Substitutions in a minibinder against a Bradyrhizobium HTH araC/xylS-type domain-containing protein

The target is an HTH araC/xylS-type domain-containing protein from Bradyrhizobium, modelled with this sequence: MIWATIGKRNARAAAGLSERYVNELLFEAGASFTTRLTELRLRKAADLLAHRAGRISDIAFACGFNDLSYFNRCFRRRFGLTPTAARGK

The starting minibinder has this sequence: LRAQISRAIDAALVVLEDDEGKLSGIERLNREDPKGWFGLILRIAPIVQRAREAGLPPDAAEVARAVDETLA

Predicted starting complex, target first:
Amino acid sequence: MIWATIGKRNARAAAGLSERYVNELLFEAGASFTTRLTELRLRKAADLLAHRAGRISDIAFACGFNDLSYFNRCFRRRFGLTPTAARGK
Amino acid sequence: LRAQISRAIDAALVVLEDDEGKLSGIERLNREDPKGWFGLILRIAPIVQRAREAGLPPDAAEVARAVDETLA
Repeated sequence: MIWATIGKRNARAAAGLSERYVNELLFEAGASFTTRLTELRLRKAADLLAHRAGRISDIAFACGFNDLSYFNRCFRRRFGLTPTAARGK
Repeated sequence: LRAQISRAIDAALVVLEDDEGKLSGIERLNREDPKGWFGLILRIAPIVQRAREAGLPPDAAEVARAVDETLA
């Protein structure tokens, strides 16, 4: 049971937690993870674009993006410019 | 508890920063088995907490092993 694996160091806090609260934490943690992973990948891509030649699609895929259109939208939303513009210094 | 979970997520991302294969693996786990993914985070949290109490960075090998065992 996933709830039985709550860490021993947090046993006192875990003993006082409702199932609803634990589910809320799961949802929040999952959303936070997704946001942080995307940020990590975008920062890696921006760094590679600034320092490495090659196709923008290859850089996006190397950073874990599987959809170039999605990568372009996320990159522009995050940095305010297109991947091509970021490469131009 | 939120802070501990947040630090565990950060530790996993730092340890795996250069291993896109494993990052994709835990991303897939989060999407397809969110309870299993949360279980992994709860395994990492005490590793991070013990290191923090000792004034040390989280043990990268312990974190990586938890990830590897979960993805196996």

All structures and effects on binding described here come from computational predictions of the complex, and none is measured.

The first step changes glutamate 20 to tyrosine in the binder's second helix, and predicted affinity falls far below that of the starting design. Glu20 forms salt bridges with the target's Arg41 and Lys44 and rests against its Cys63 and Gly64, whereas tyrosine finds no steady partner. A new bridge from binder Asp18 to target Lys44 apparently cannot replace a carboxylate at this basic patch. The starting sequence remains the working design.

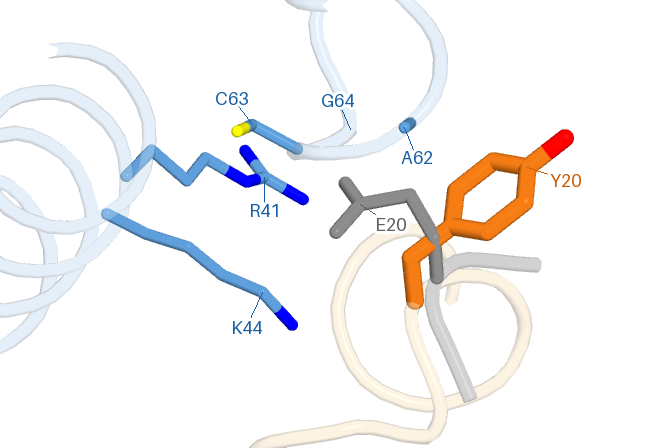
Glutamate 20 (gray) to tyrosine (orange), with target residues including Arg41 and Lys44 in blue. Each close-up shows one of several predicted models, with close polar atoms joined by dashes; a bond that most other predictions lack is treated as absent in the text.

When leucine 13 is changed to tyrosine in the first helix, the modelled complex is far weaker. Leu13 lies against Phe33, Arg36 and Leu37 on a target helix, but the variant cannot be placed reliably. The larger, hydroxyl-bearing ring may fit this mostly nonpolar surface poorly, and leucine stays.

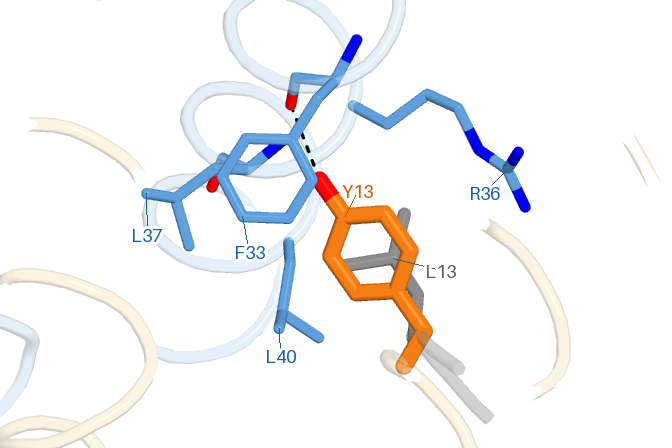
Leucine 13 to tyrosine, with target Phe33, Arg36, Leu37 and Leu40.

Changing serine 6 to glutamine and asparagine 30 to leucine is predicted to leave binding about level with the working design. In the first helix, Ser6 hydrogen-bonds to target Arg36, while glutamine bonds to target Ser32 instead. In the second helix, position 30 shifts its contact from the target's Phe33 to Gly30. The pair is not adopted.

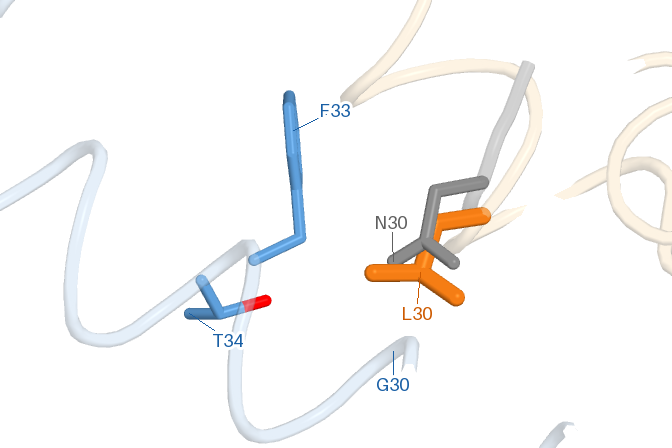
Asparagine 30 to leucine, with target Gly30, Phe33 and Thr34.

A variant combining glutamate 20 to glutamine with leucine 23 to phenylalanine is computed to bind far worse. Glutamine lacks the charge that pairs with target Arg41 and Lys44, and phenylalanine adds bulk where Leu23 meets target Leu37. Either could be responsible, and the prediction offers no dependable arrangement to inspect. Both are discarded.

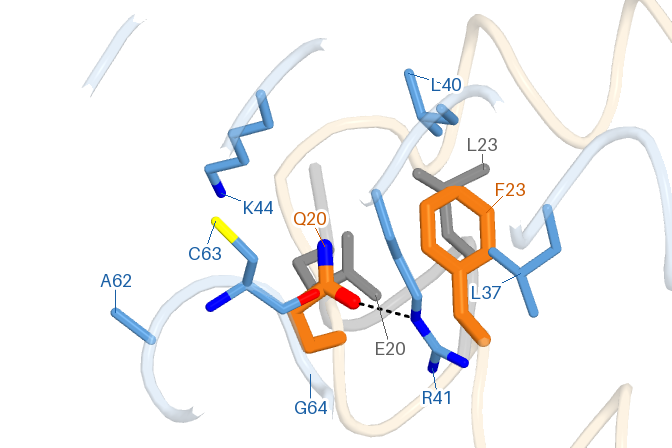
Glutamate 20 to glutamine and leucine 23 to phenylalanine, with target Leu37, Arg41 and Lys44.

With arginine 50 changed to tyrosine in the third helix, the binder is expected to hold about as strongly as the working design. Arg50 sits near the like charge of target Arg9, while tyrosine contacts target Met1. Relieving the apparent repulsion brings no clear benefit, so arginine is retained.

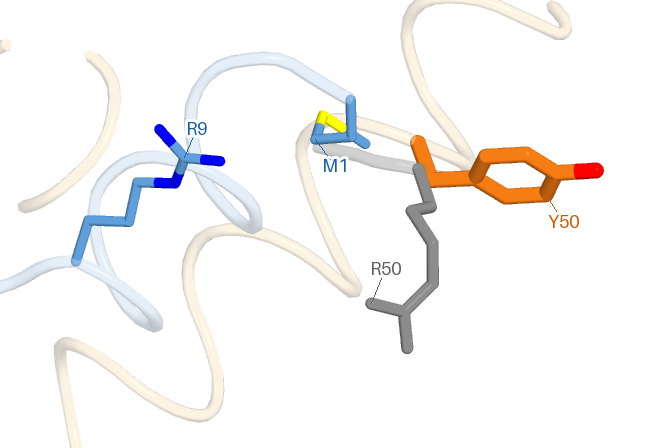
Arginine 50 to tyrosine, with target Met1 and Arg9.

Predicted affinity increases when asparagine 30 to leucine is made alone. The contact again moves from target Phe33 to Gly30. Glycine leaves part of a helix surface uncovered, and a nonpolar side chain plausibly covers it better than an amide does. The result also suggests that glutamine at binder position 6 cancels this gain in the earlier pair. Leu30 enters the working design.

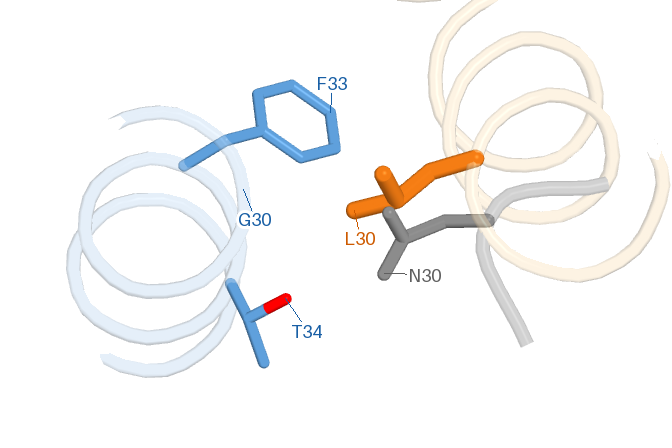
Asparagine 30 to leucine, beside target Gly30, Phe33 and Thr34.

When glutamate 20 to aspartate is introduced together with leucine 30 to asparagine, the modelled complex is far weaker. Aspartate keeps the salt bridge to target Lys44 but loses the target's Arg41, Cys63 and Gly64, while Asn30 returns to target Phe33. The step both shortens the acid and reverses the preceding gain, so each may contribute. Neither substitution is kept.

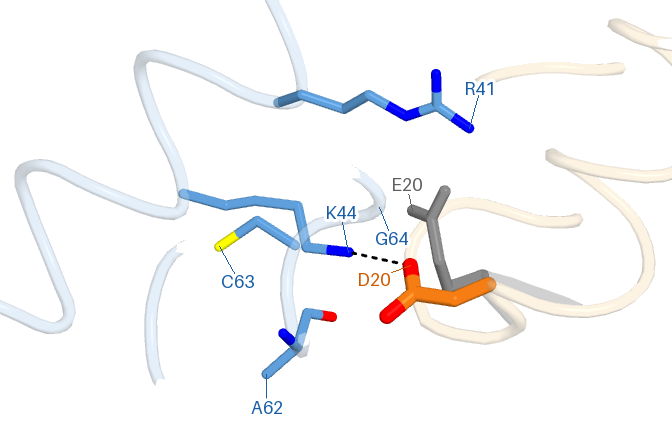
Glutamate 20 to aspartate, with target Arg41, Lys44, Cys63 and Gly64.

Against the working design, leucine 13 to phenylalanine with lysine 35 to methionine is predicted to give a poorer binder. Phe13 keeps leucine's partners and adds target Leu40, but binder Ser6 loses a hydrogen bond to target Arg36. Position 35, in the third helix, only grazes the target in either form. The ring may displace its neighbours, although the two effects are not separated, and the pair is dropped.

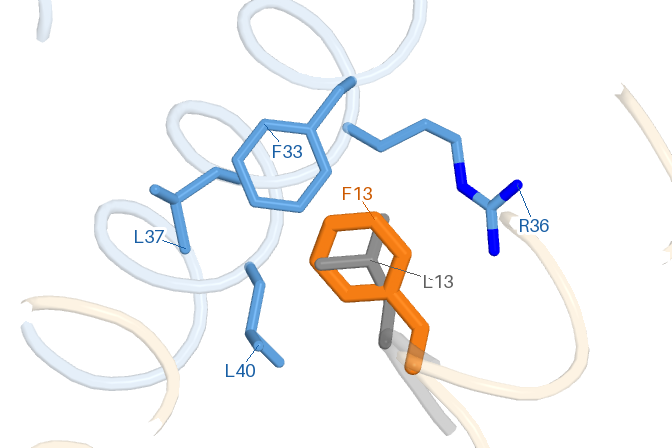
Leucine 13 to phenylalanine, with target Phe33, Arg36, Leu37 and Leu40.

The variant carrying only glutamate 20 to aspartate is computed to bind worse. Again the bridge to target Lys44 survives, while contacts with the target's Arg41, Cys63 and Gly64 disappear. Aspartate has the same charge but is a methylene shorter, so reach appears to matter as well as charge. Glu20 stays.

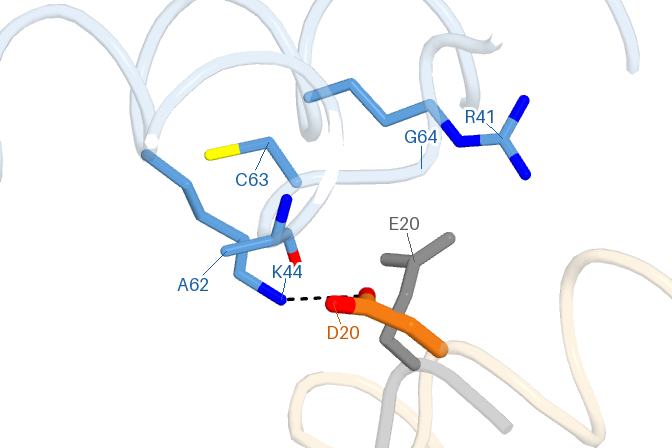
Glutamate 20 to aspartate, beside target Arg41, Lys44, Cys63 and Gly64.

With arginine 2 changed to leucine in the N-terminal loop, expected binding is about as strong as before. Arg2 leans on target Leu25 and forms a salt bridge with target Glu28, which leucine merely brushes. This bridge seems to contribute little, as is common for ion pairs near a flexible terminus. The working design is unchanged.

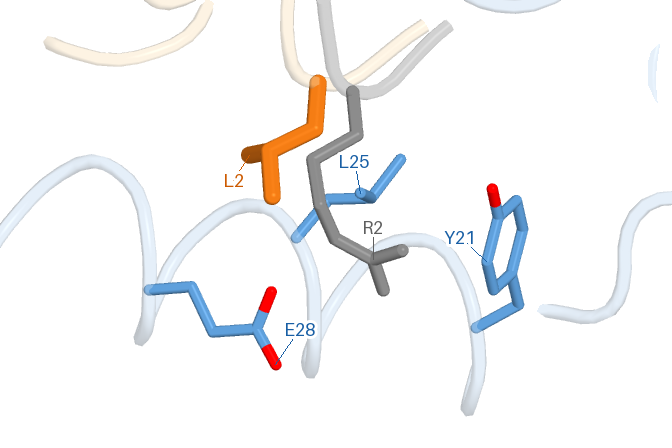
Arginine 2 to leucine, with target Tyr21, Leu25 and Glu28.

Following leucine 13 to isoleucine and phenylalanine 38 to valine, predicted affinity decreases sharply. Ile13 keeps target Phe33 and Arg36 but loses Leu37. In the binder's third helix, Val38 keeps target Leu26 but loses Leu25, and binder Leu42 parts from target Ile6. Thinner hydrophobic packing in both regions probably explains the decline, and the pair is set aside.

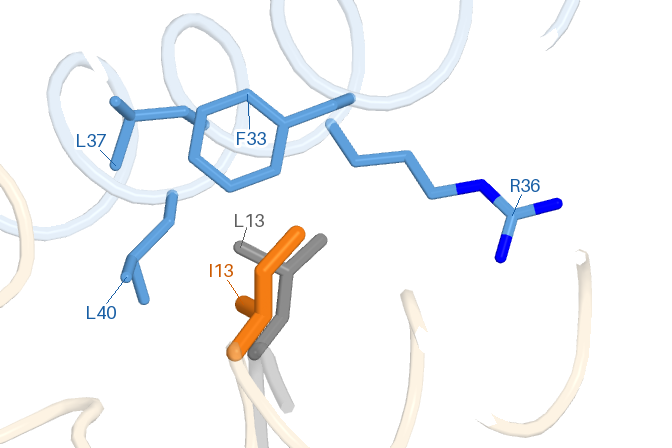
Leucine 13 to isoleucine, with target Phe33, Arg36, Leu37 and Leu40.

When alanine 3 to proline and glutamate 17 to lysine are introduced, the modelled complex is tighter. Their own contacts do not explain this: position 3 has no steady partner, and loop residue 17 keeps its contact with target Leu40 and its backbone hydrogen bond to target Lys44. Elsewhere, binder Leu1 moves from target Leu25 to Glu28 and Ala29, gaining a backbone hydrogen bond to Glu28, while binder Arg2 loses its salt bridge. Proline at the start of the first helix may redirect the terminus, but neither substitution can be credited alone. Both are carried forward.

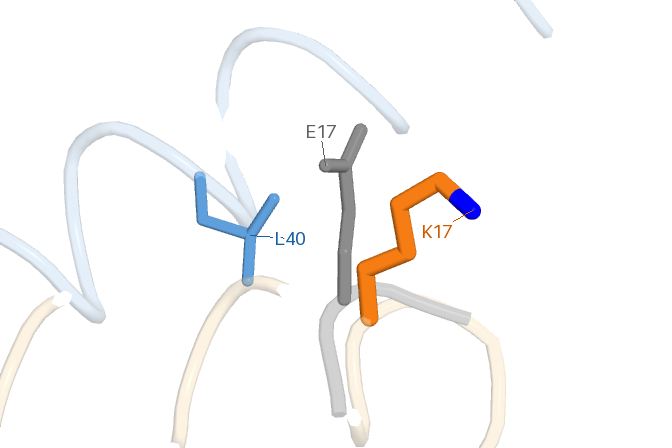
Glutamate 17 to lysine, with target Leu40.

Against this new working design, leucine 30 to threonine is predicted to weaken binding. Leu30 now touches both Gly30 and Phe33 of the target, as does threonine. Binder Trp37 gains a hydrogen bond to the backbone of target Leu26, but binder Pro34 and Phe38 lose target Leu26 and Leu25, respectively. As with asparagine, a more polar residue seems less suited here, and leucine remains.

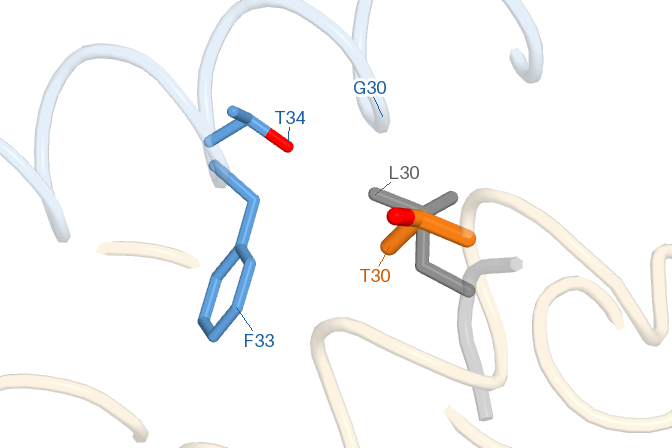
Leucine 30 to threonine, with target Gly30, Phe33 and Thr34.

The tryptophan 37 to asparagine variant is computed to bind far worse. From the third helix, the indole spreads over target Ala29, Gly30 and Phe33, whereas asparagine only skims target Leu26. Binder Leu1 also leaves target Glu28 and Ala29. A small amide presumably cannot cover the shallow nonpolar surface formed by alanine and glycine, and Trp37 is retained.

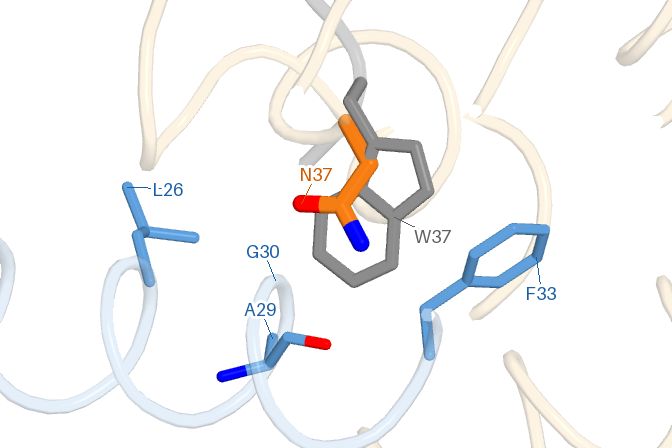
Tryptophan 37 to asparagine, with target Leu26, Ala29, Gly30 and Phe33.

With lysine 17 changed to isoleucine and leucine 23 to arginine, the binder is expected to hold far more weakly. Lys17 contacts target Leu40 and Lys44, and Leu23 meets target Leu37, but the variant's placement is too uncertain to assign contacts. A positive charge beside the target's Leu37 and Arg41 could be unfavorable, as could a branched residue in the loop. Neither is adopted.

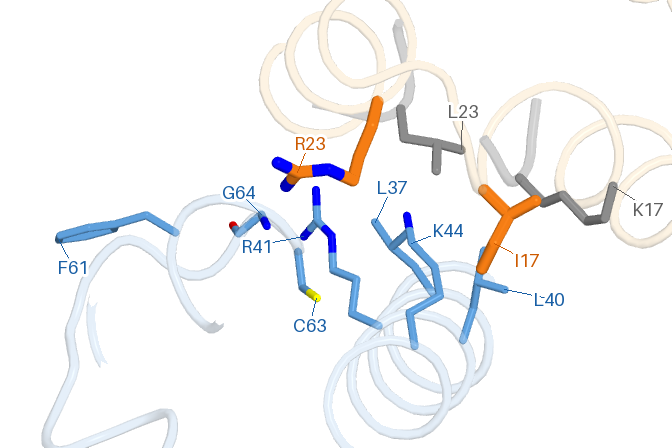
Leucine 23 to arginine and lysine 17 to isoleucine, overlaid on the earlier design's pose, with target Leu37, Leu40, Arg41 and Lys44.

Following leucine 13 to valine and glutamate 27 to tryptophan, predicted affinity drops steeply. Val13 no longer reaches target Leu37. In the second helix, Trp27 keeps target Leu37 and adds Phe33, but gives up glutamate's salt bridge to target Arg41. Backbone hydrogen bonds involving binder Leu1 and Ser6 also vanish. The added aromatic contact apparently cannot offset these losses, and the pair is discarded.

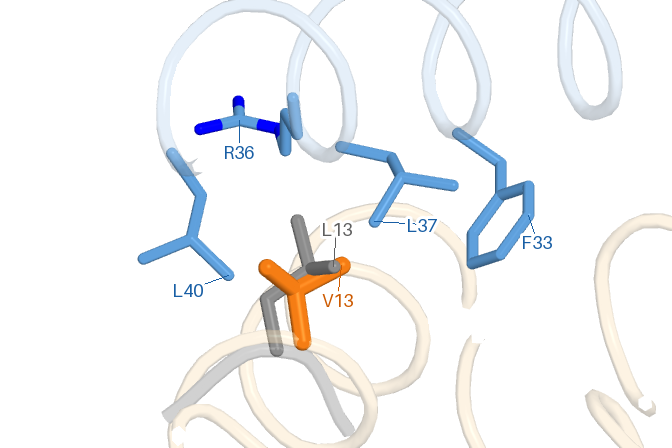
Leucine 13 to valine, with target Phe33, Arg36, Leu37 and Leu40.

When isoleucine 9 is changed to leucine in the first helix, the modelled complex is about as tight as before. The side chain keeps target Phe33 and Arg36 and trades Ala29 for Ser32, while binder Leu30 loses target Phe33. The site appears to accept either isomer, and Ile9 stays.

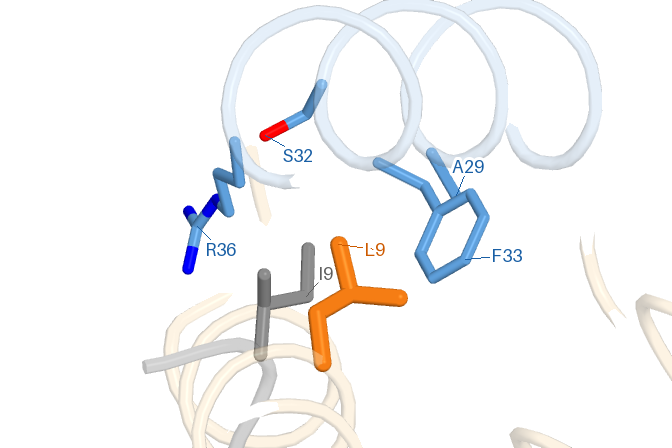
Isoleucine 9 to leucine, with target Ala29, Ser32, Phe33 and Arg36.

The best design overall carries alanine 3 to proline, glutamate 17 to lysine and asparagine 30 to leucine. It is predicted to bind far better than the starting design, with a confidently modelled interface.

Its sequence is: LRPQISRAIDAALVVLKDDEGKLSGIERLLREDPKGWFGLILRIAPIVQRAREAGLPPDAAEVARAVDETLA

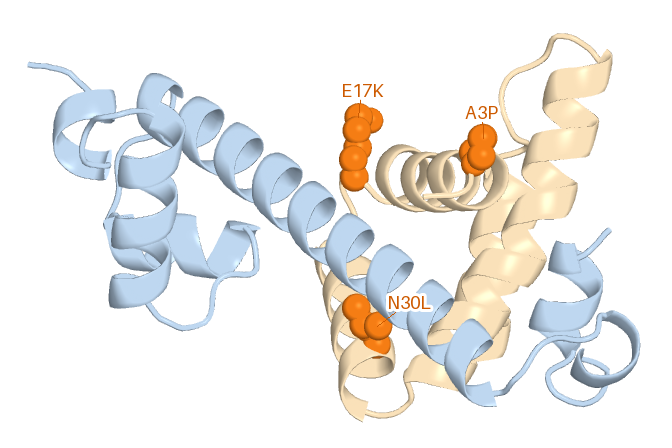
The whole final complex, with the target pale blue, the binder pale orange and the substituted side chains as orange spheres.

The predictions favor a binder that covers the target's nonpolar helical surface, from Leu25 to Leu40, and meets the adjoining Arg41 and Lys44 with negative charge. On the binder, single substitutions support a broad aromatic at Trp37, a nonpolar side chain at Leu30, a moderately sized aliphatic at Leu13 and an acid with full reach at Glu20. Leu23, Glu27, Phe38 and the hydrogen-bonding Ser6 also appear worth preserving, although that evidence comes from paired substitutions, as does the support for Pro3 and Lys17. Binder positions 2, 9 and 50 tolerate the replacements tried.

The predictions disfavor shortening or neutralizing the binder's Glu20, placing small polar residues at positions 30 and 37, and every tested variant that replaces Leu13. Added contacts alone do not ensure better predicted binding, which seems to depend on matching the shape, length and charge of each side chain to its patch of the target.